# Engineering a nanobody against a Pseudomonas aeruginosa ATP-binding protein

Target, possibly one domain of the full protein: ELLTSFRLSLDEPSLEAALGNAVAEFGERGEVTIELDNRLQHVPLSPNEEIHVLQIVREALSNVVRHSQAQRAWVRLSSQANGQVSIAVEDDGVGFDPQQNRSGHYGLTIMQERGQTLGSQLRFEARAPHGTRVLFSFVPTALQPSAAKEPTP

Starting nanobody: QVQLQESGGGLVQAGGSLRLSCAASGRTISSFVMGWYRQAPGKERELVATIGPSGYTIYADSVRGRFTIARDNAKNTVYLQMNSLNPEDTAVYYCNAVGKKGRPGTIEDYWGQGTQVTVSS

Predicted starting complex, target first:
Amino acid sequence: ELLTSFRLSLDEPSLEAALGNAVAEFGERGEVTIELDNRLQHVPLSPNEEIHVLQIVREALSNVVRHSQAQRAWVRLSSQANGQVSIAVEDDGVGFDPQQNRSGHYGLTIMQERGQTLGSQLRFEARAPHGTRVLFSFVPTALQPSAAKEPTP
Amino acid sequence: QVQLQESGGGLVQAGGSLRLSCAASGRTISSFVMGWYRQAPGKERELVATIGPSGYTIYADSVRGRFTIARDNAKNTVYLQMNSLNPEDTAVYYCNAVGKKGRPGTIEDYWGQGTQVTVSS
């Protein structure tokens, strides 16, 4: 598909490998302990979906390293009974304020645009007792039910 | 070094409104991420709303559209306007301030003692 012709492709053999590399990269850079909790089992994402997920996660981790003063962060992926995939990046730093500096504002815009491409809106939640959770969810094209059959004709 | 004192709680009928205040002392709060959290009996403390130094706000789904957080740095105070209250909003409401403290992984985190909000049906 031409949608990815001007964007980063996965260099790694899988999304899990790409996420693992990102976690290692940002953890070392920011002296933050980052855990990857990937519970996506039997959930095939398209190459385009993988690219968007990776880039959202990378931008969220960049915010952790550059702005949060977190000691720990978590990248969590899971699926739900309705086929919905959920991705969360959480940290235990200060709360999210993307308008406090230009790089945070730009990063927010990029993440929102990529979420819209996946058919989802990014949500930001405050984590108790402190920290931020960036959350988005979507139904992968491959897991959309036989909706063409279900909403027949 | 920051002391937070909540006020404005009380008993109110469903559908009513309350305005909570959180007065800070010891230091100015202009650089802090300020927040309101609540804890109902037998439940874990949960987010209600936060507001960053720039005024960026985050709300829990359960209160979005009904509650408004605001800060007044000149008065060193944060407010929570609570409208359209229902019995599920009954809880102790806590004010929170989180700030940066130098190097990565170092933050400061302050809590008030809480104020009770009770919504009767």

The site consists mostly of target loops. The nanobody's CDR1 and CDR2 face the stretch from Gly95 to Gln100, CDR3 reaches His67, Gln69 and Val94, and the framework meets the segment running from Arg123 to Pro129. Residues are numbered sequentially along each chain, without an antibody numbering scheme.

All structures and binding effects here come from a prediction model and are plausible estimates, not measurements. Each round is compared with the parent, the best design up to that point, and every mutation is in the nanobody.

## Round 1: valine 33 to tyrosine, threonine 106 to serine

Together these mutations are predicted to boost binding greatly. In CDR1, Val33 rests only on target Gly95, whereas Tyr33 spans Val94 through Asp97 and hydrogen-bonds to Gln100. A flat ring plausibly suits the exposed backbone around a glycine. Ser106 in CDR3 keeps threonine's backbone bond to target Gln69. The ring is the likelier contributor, though neither mutation is tested alone. Both enter the parent.

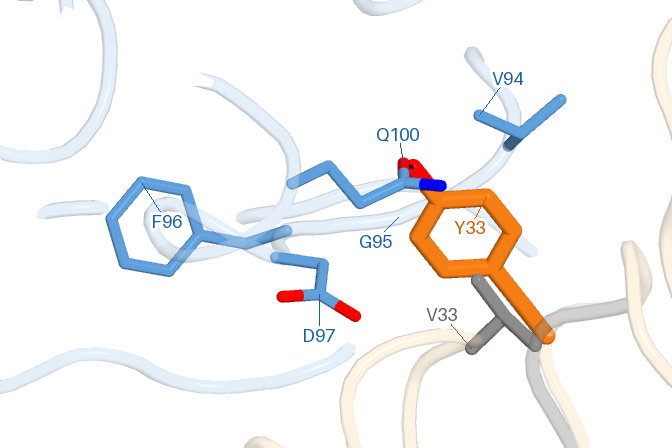
Valine 33 to tyrosine beside target Val94 to Asp97 and Gln100, with the old side chain gray, the new one orange and the target blue. Throughout, dashed lines are the polar contacts of just the one model drawn; the text goes by what most predictions agree on, which may be fewer bonds.

## Round 2: glycine 52 to serine

This CDR2 mutation is predicted to be neutral. Gly52 only grazes target Asp97, while serine lies against it and forms a hydrogen bond. However, the nanobody's Pro53 loses contact with that aspartate and Ser54 with target Gln100, which may cancel the benefit. Glycine stays.

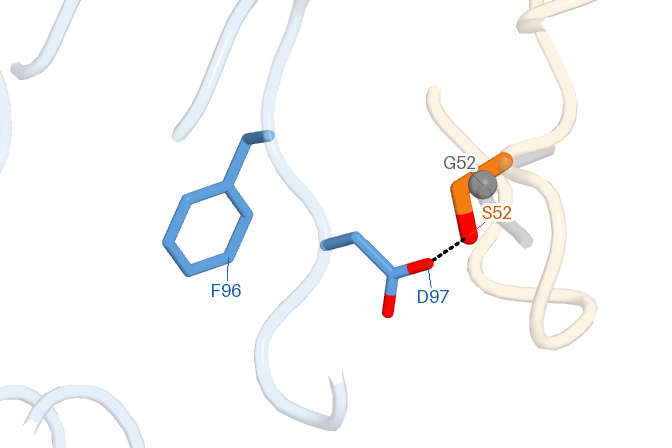
Glycine 52 to serine near target Phe96 and Asp97.

## Round 3: tyrosine 33 to aspartate, lysine 100 to isoleucine

The predicted effect is strongly negative, and the variant has no reliable pose. Aspartate replaces the ring with a negative charge near target Asp97. Isoleucine lacks the amine with which Lys100, in CDR3, can bond to the backbone of target His67. Either could be responsible, and both are dropped.

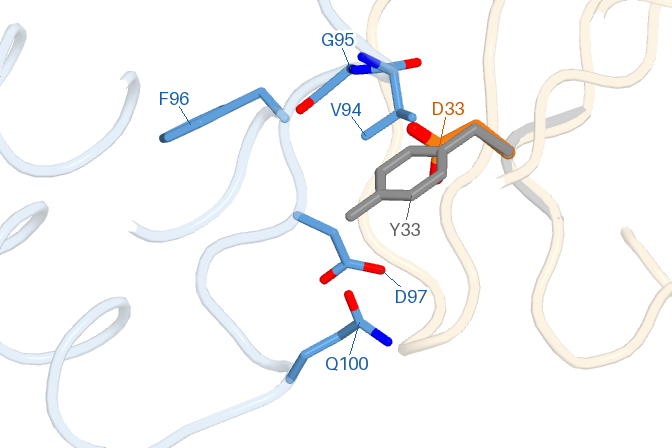
Tyrosine 33 to aspartate, laid onto the parent's pose beside target Val94 to Asp97 and Gln100.

## Round 4: tyrosine 33 to leucine, tyrosine 56 to tryptophan

This variant is predicted to bind much more weakly, and the model cannot place it with confidence. Leucine offers neither Tyr33's flat face nor its hydroxyl. In CDR2, Tyr56 sits against target Phe96, Asp97 and Pro98, where tryptophan might be too bulky. Both tyrosines remain.

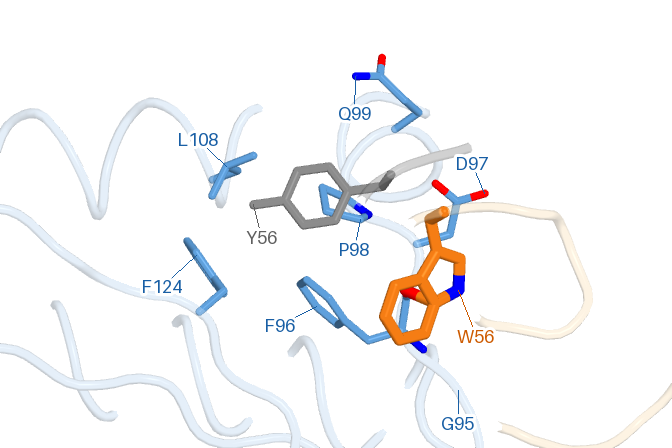
Tyrosine 56 to tryptophan near target Phe96, Asp97, Pro98 and Phe124.

## Round 5: tyrosine 33 to tryptophan, aspartate 109 to isoleucine

The pair gives a predicted gain. Trp33 covers target Val94, Gly95, Asp97 and Gln100, giving up tyrosine's hydrogen bond and its contact with Phe96. In CDR3, Asp109 hardly reaches target Pro129 and His130, but Ile109 settles against the proline, a natural partner for a nonpolar side chain. The nanobody's Asn96 also gains a bond to that proline's backbone. The credit cannot be divided, and both mutations are carried forward.

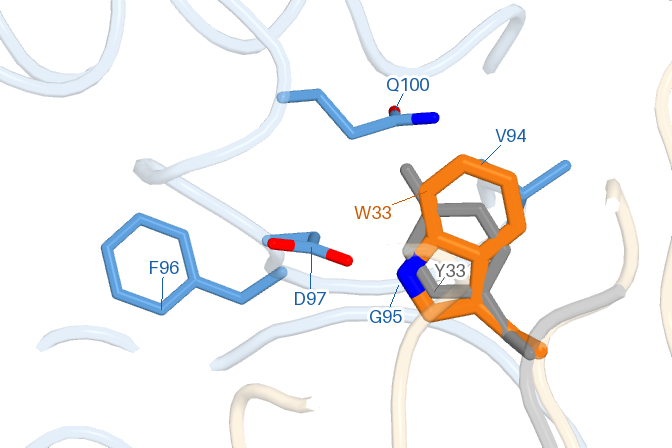
Tyrosine 33 to tryptophan beside target Val94 to Asp97 and Gln100.

## Round 6: tryptophan 33 to histidine

Binding is predicted to be essentially unchanged. His33 keeps contact with target Val94 and Gly95 and exchanges Asp97 and Gln100 for Phe96. Since a much smaller ring does about as well, flatness may matter more here than size. The parent keeps tryptophan.

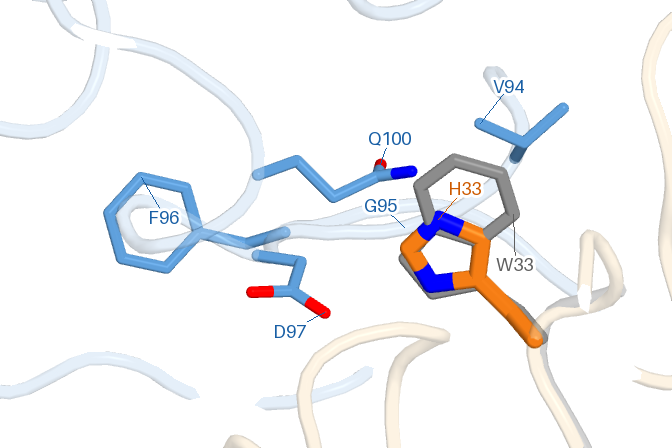
Tryptophan 33 to histidine beside target Val94 to Asp97 and Gln100.

## Round 7: tryptophan 33 to threonine, isoleucine 109 to aspartate

A large predicted loss follows. Thr33 bonds to the backbone of target Val94 but gives up the ring's broad coverage. Asp109 shifts from target Pro129 to His130, and the nanobody's Asn96 loses its bond to Pro129. The new polar contact apparently cannot repay these losses, and neither mutation is kept.

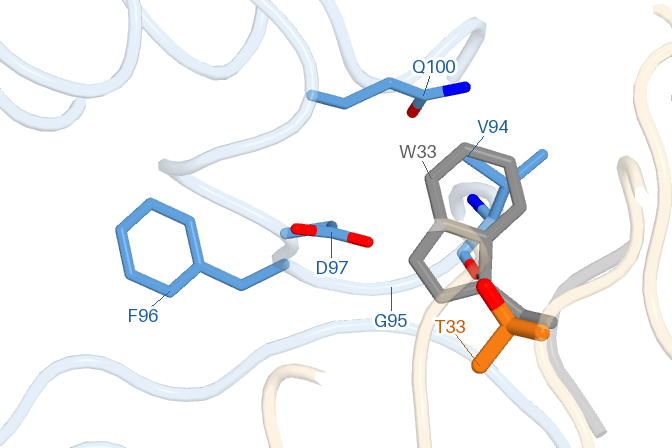
Tryptophan 33 to threonine beside target Val94 to Asp97 and Gln100.

## Round 8: glycine 105 to asparagine

This CDR3 mutation is predicted to be beneficial. Gly105 binds target Gln69 and Gln71 through its backbone alone. Asn105 still bonds to both, and its amide adds hydrogen bonds to the backbones of target Gly30 and Ala70. Bridging these two segments probably outweighs the bonds to Gln69 lost by the nanobody's Arg103 and Ser106. Asparagine joins the parent.

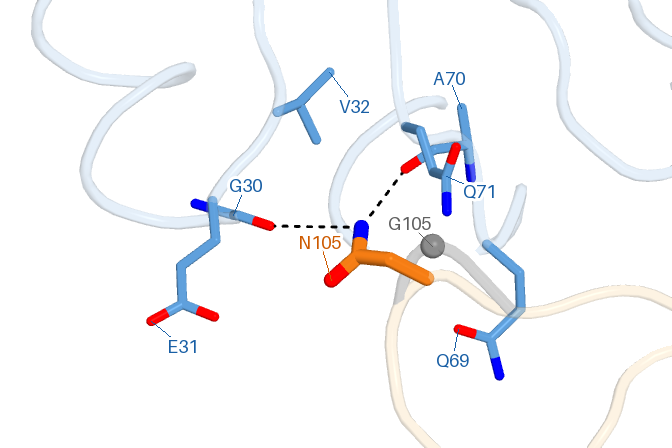
Glycine 105 to asparagine among target Gly30, Gln69, Ala70 and Gln71.

## Round 9: tyrosine 56 to phenylalanine, valine 98 to alanine

These mutations are predicted to diminish binding. Phe56 preserves tyrosine's contacts with target Phe96 through Pro98. In CDR3, however, Val98 lies against target Val94 and His130, while alanine only brushes Val94. The nanobody's Asn96 also loses its bond to target Pro129. Lost nonpolar contact is the likelier cause, though the missing hydroxyl may contribute. The parent stands.

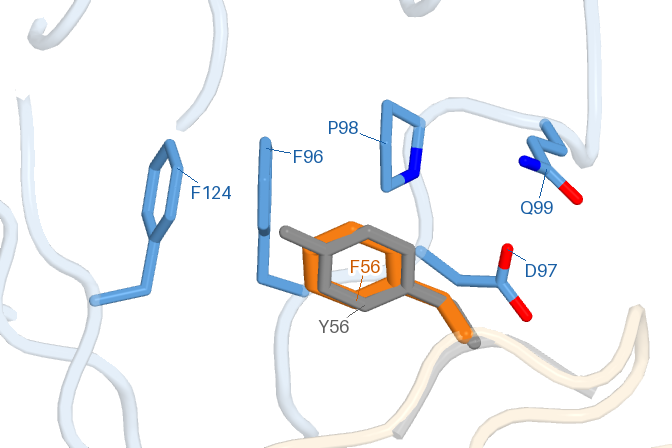
Tyrosine 56 to phenylalanine near target Phe96, Asp97 and Pro98.

## Round 10: isoleucine 107 to leucine, isoleucine 109 to tyrosine

The predicted effect is negative. In CDR3, Leu107 keeps isoleucine's contacts with target Val94 and His130 and adds Gln69 and Gly93. Tyr109 leaves target Pro129 for His130, and the nanobody loses the bonds from Asn96 to Pro129 and from Asn105's backbone to Gln69. Wider contact may thus come at the cost of fit. Both isoleucines stay.

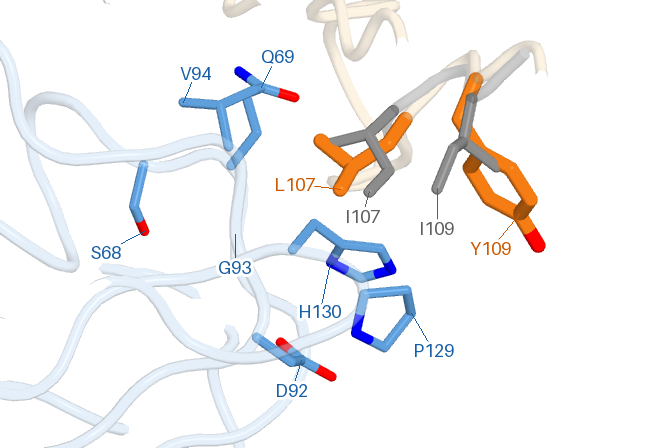
Isoleucine 107 to leucine and isoleucine 109 to tyrosine near target Gln69, Val94, Pro129 and His130.

## Round 11: asparagine 105 to tyrosine

Tyrosine here is predicted to be strongly deleterious. It still bonds to target Gly30 and Gln71 and lays its ring against Gly30, Glu31 and Gln69, but the position's hydrogen bonds to Ala70 and Gln69 disappear. This polar niche seems to suit a compact amide better than a bulky ring, so asparagine is retained.

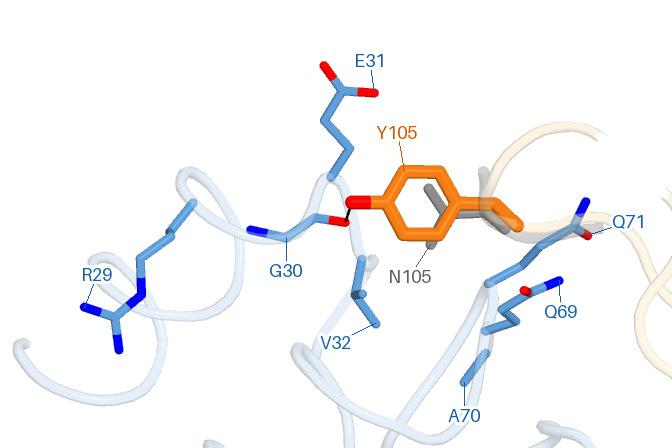
Asparagine 105 to tyrosine among target Gly30, Glu31, Gln69, Ala70 and Gln71.

## Round 12: tryptophan 33 to valine, asparagine 105 to tyrosine

The combination is predicted to diminish binding sharply, and no dependable pose emerges. It removes both the ring over target Gly95 and the amide linking Gly30 to Ala70. Tyr105 alone already gives a large predicted loss, so valine's share is unknown. The variant is discarded.

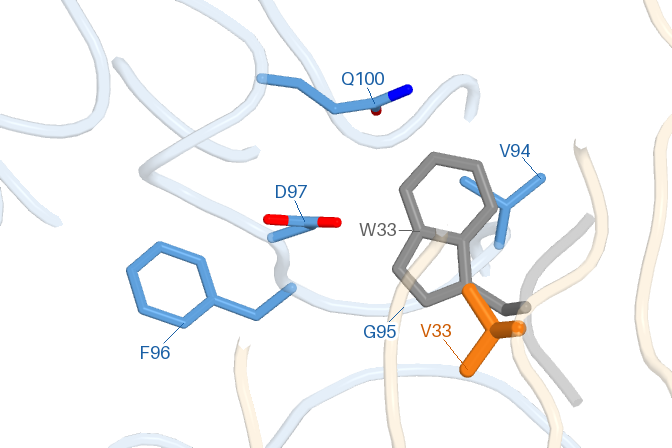
Tryptophan 33 to valine near target Val94 to Asp97 and Gln100.

## Round 13: tryptophan 33 to valine, glycine 99 to phenylalanine

The result is a large predicted loss. Val33 reaches only target Val94, leaving Gly95, Asp97 and Gln100 without the ring. Phe99 in CDR3, like the glycine before it, scarcely meets target Val94, so its ring supplies no substitute. Losing tryptophan is a plausible cause, although replacing glycine could also strain the loop. Neither mutation is adopted.

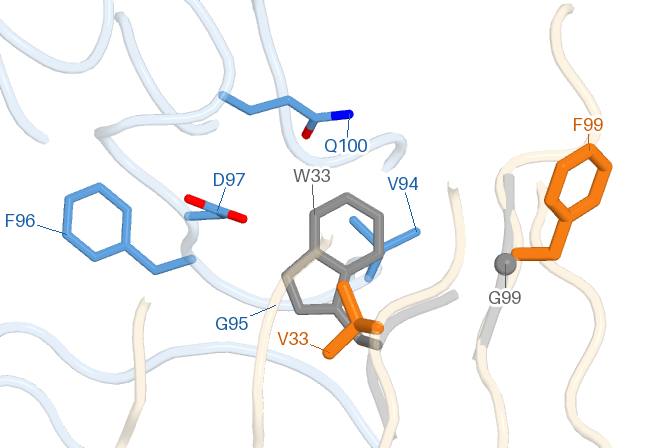
Tryptophan 33 to valine, made with glycine 99 to phenylalanine, beside target Val94 to Asp97 and Gln100.

## Round 14: serine 54 to proline, arginine 103 to leucine

This design is predicted to bind far more weakly, and its placement is uncertain. In the parent, Ser54 of CDR2 bonds to target Asp97 through both backbone and side chain. Proline has neither a backbone NH nor a hydroxyl to donate. Arg103 in CDR3 has only marginal contact with target Gln69, so proline is the stronger suspect. Both mutations are dropped.

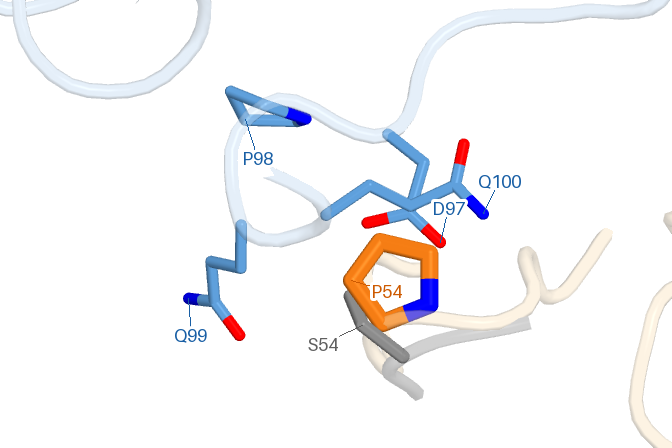
Serine 54 to proline, laid onto the parent's pose beside target Asp97 to Gln100.

## Round 15: tryptophan 33 to tyrosine, proline 53 to asparagine

The pair is predicted to be deleterious. Tyr33 recovers its earlier contacts. Pro53 rests on target Asp97 and Gln100, whereas Asn53 offers a backbone bond to Asp97. The nanobody's Gly55 and Tyr56 gain backbone bonds too, but Ser54 loses its side-chain bond to Asp97. Proline may hold CDR2 in a favorable shape, though tyrosine could share the blame. The parent is unchanged.

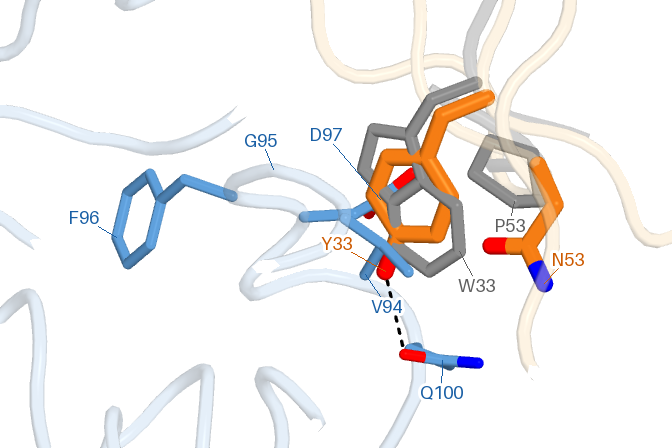
Tryptophan 33 to tyrosine and proline 53 to asparagine near target Val94 to Asp97 and Gln100.

## Round 16: isoleucine 58 to leucine, asparagine 105 to tyrosine

Binding is predicted to diminish. Leu58 in CDR2 covers the same target strand as isoleucine, Phe124 through Ala126. Tyr105 meets target Gly30 and Glu31 but lacks asparagine's bonds to Gln69, Ala70 and Gln71. The contacts do not explain why the predicted loss is milder than with Tyr105 alone. Neither mutation is kept.

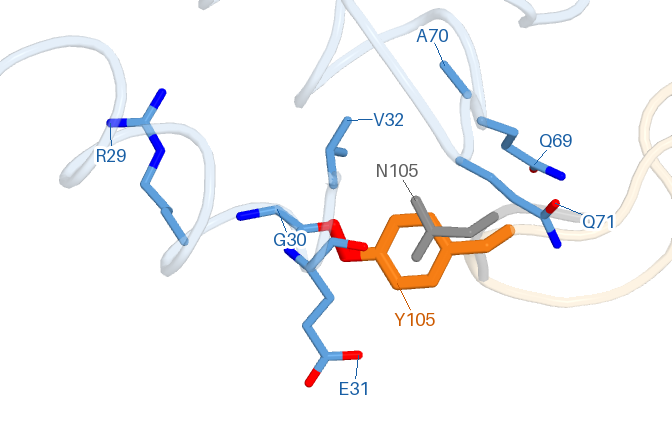
Asparagine 105 to tyrosine near target Gly30, Glu31 and Gln69 to Gln71.

## Round 17: proline 53 to lysine, serine 106 to leucine

The predicted effect is strongly negative. Lys53 touches target Gln100 and bonds to Asp97 through its backbone, but forms no salt bridge. Leu106 gains a backbone bond to target Gln69, which Ser106 only skims, while the nanobody's Asn105 loses its own. Removing proline may again loosen CDR2, but the contacts do not account for so large a change. The parent is retained.

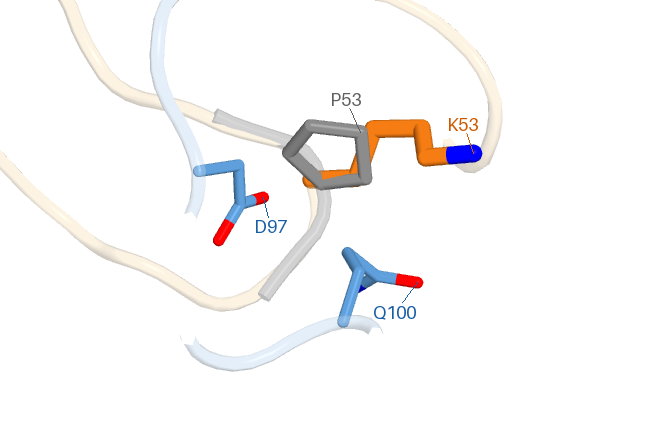
Proline 53 to lysine beside target Asp97 and Gln100.

## Round 18: serine 106 to asparagine

This mutation is predicted to be neutral. Serine lies just within reach of target Gln69, and asparagine only grazes Gln69 and Gln71. A backbone bond to Gln69 is lost at the nanobody's Asn105 and gained at Gly102. The side chain at 106 appears peripheral, and serine stays.

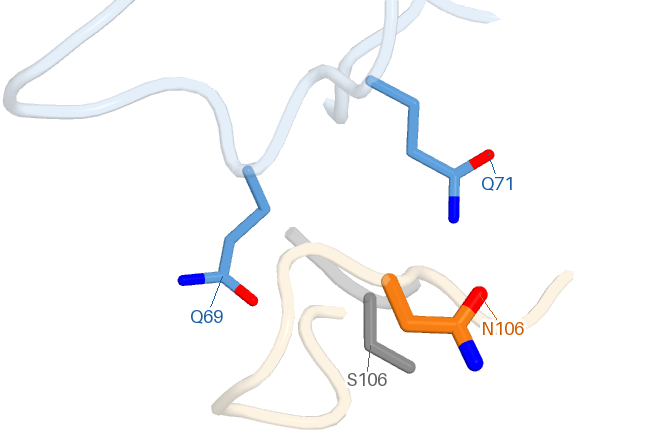
Serine 106 to asparagine near target Gln69 and Gln71.

## What the predictions favor against this target

The best design is the parent formed in round 8, with Trp33, Asn105, Ser106 and Ile109. It has a confidently modelled interface and is predicted to bind much more tightly than the starting nanobody.

Final nanobody: QVQLQESGGGLVQAGGSLRLSCAASGRTISSFWMGWYRQAPGKERELVATIGPSGYTIYADSVRGRFTIARDNAKNTVYLQMNSLNPEDTAVYYCNAVGKKGRPNSIEIYWGQGTQVTVSS

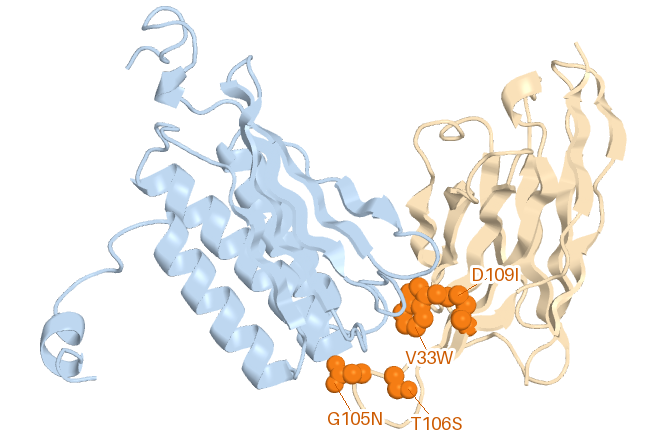
The final complex, with the target pale blue, the nanobody pale orange and the side chains that differ from the start as orange spheres.

The predictions favor an aromatic ring at nanobody position 33, lying over target Val94 and Gly95, with tryptophan and histidine about equal. At 105 they favor a compact amide that bonds to the backbones of target Gly30 and Ala70. These positions have the most direct evidence.

Paired mutations give more tentative support to aliphatic side chains at 98, 107 and 109 against target Val94, His130 and Pro129, and to keeping Pro53, Ser54 and Tyr56 around target Asp97. Lys100 near target His67 and a nonpolar residue at 58 against the target strand also contribute contacts. Small polar substitutions at 52 and 106 make little predicted difference.

The changes to avoid are tyrosine at 105 and, judging from pairs, non-aromatic residues at 33, shrinking Val98, and replacing Pro53 or the hydrogen-bond donors of Ser54. An added contact does not by itself bring a predicted gain, so each should be weighed against what the neighboring residues lose.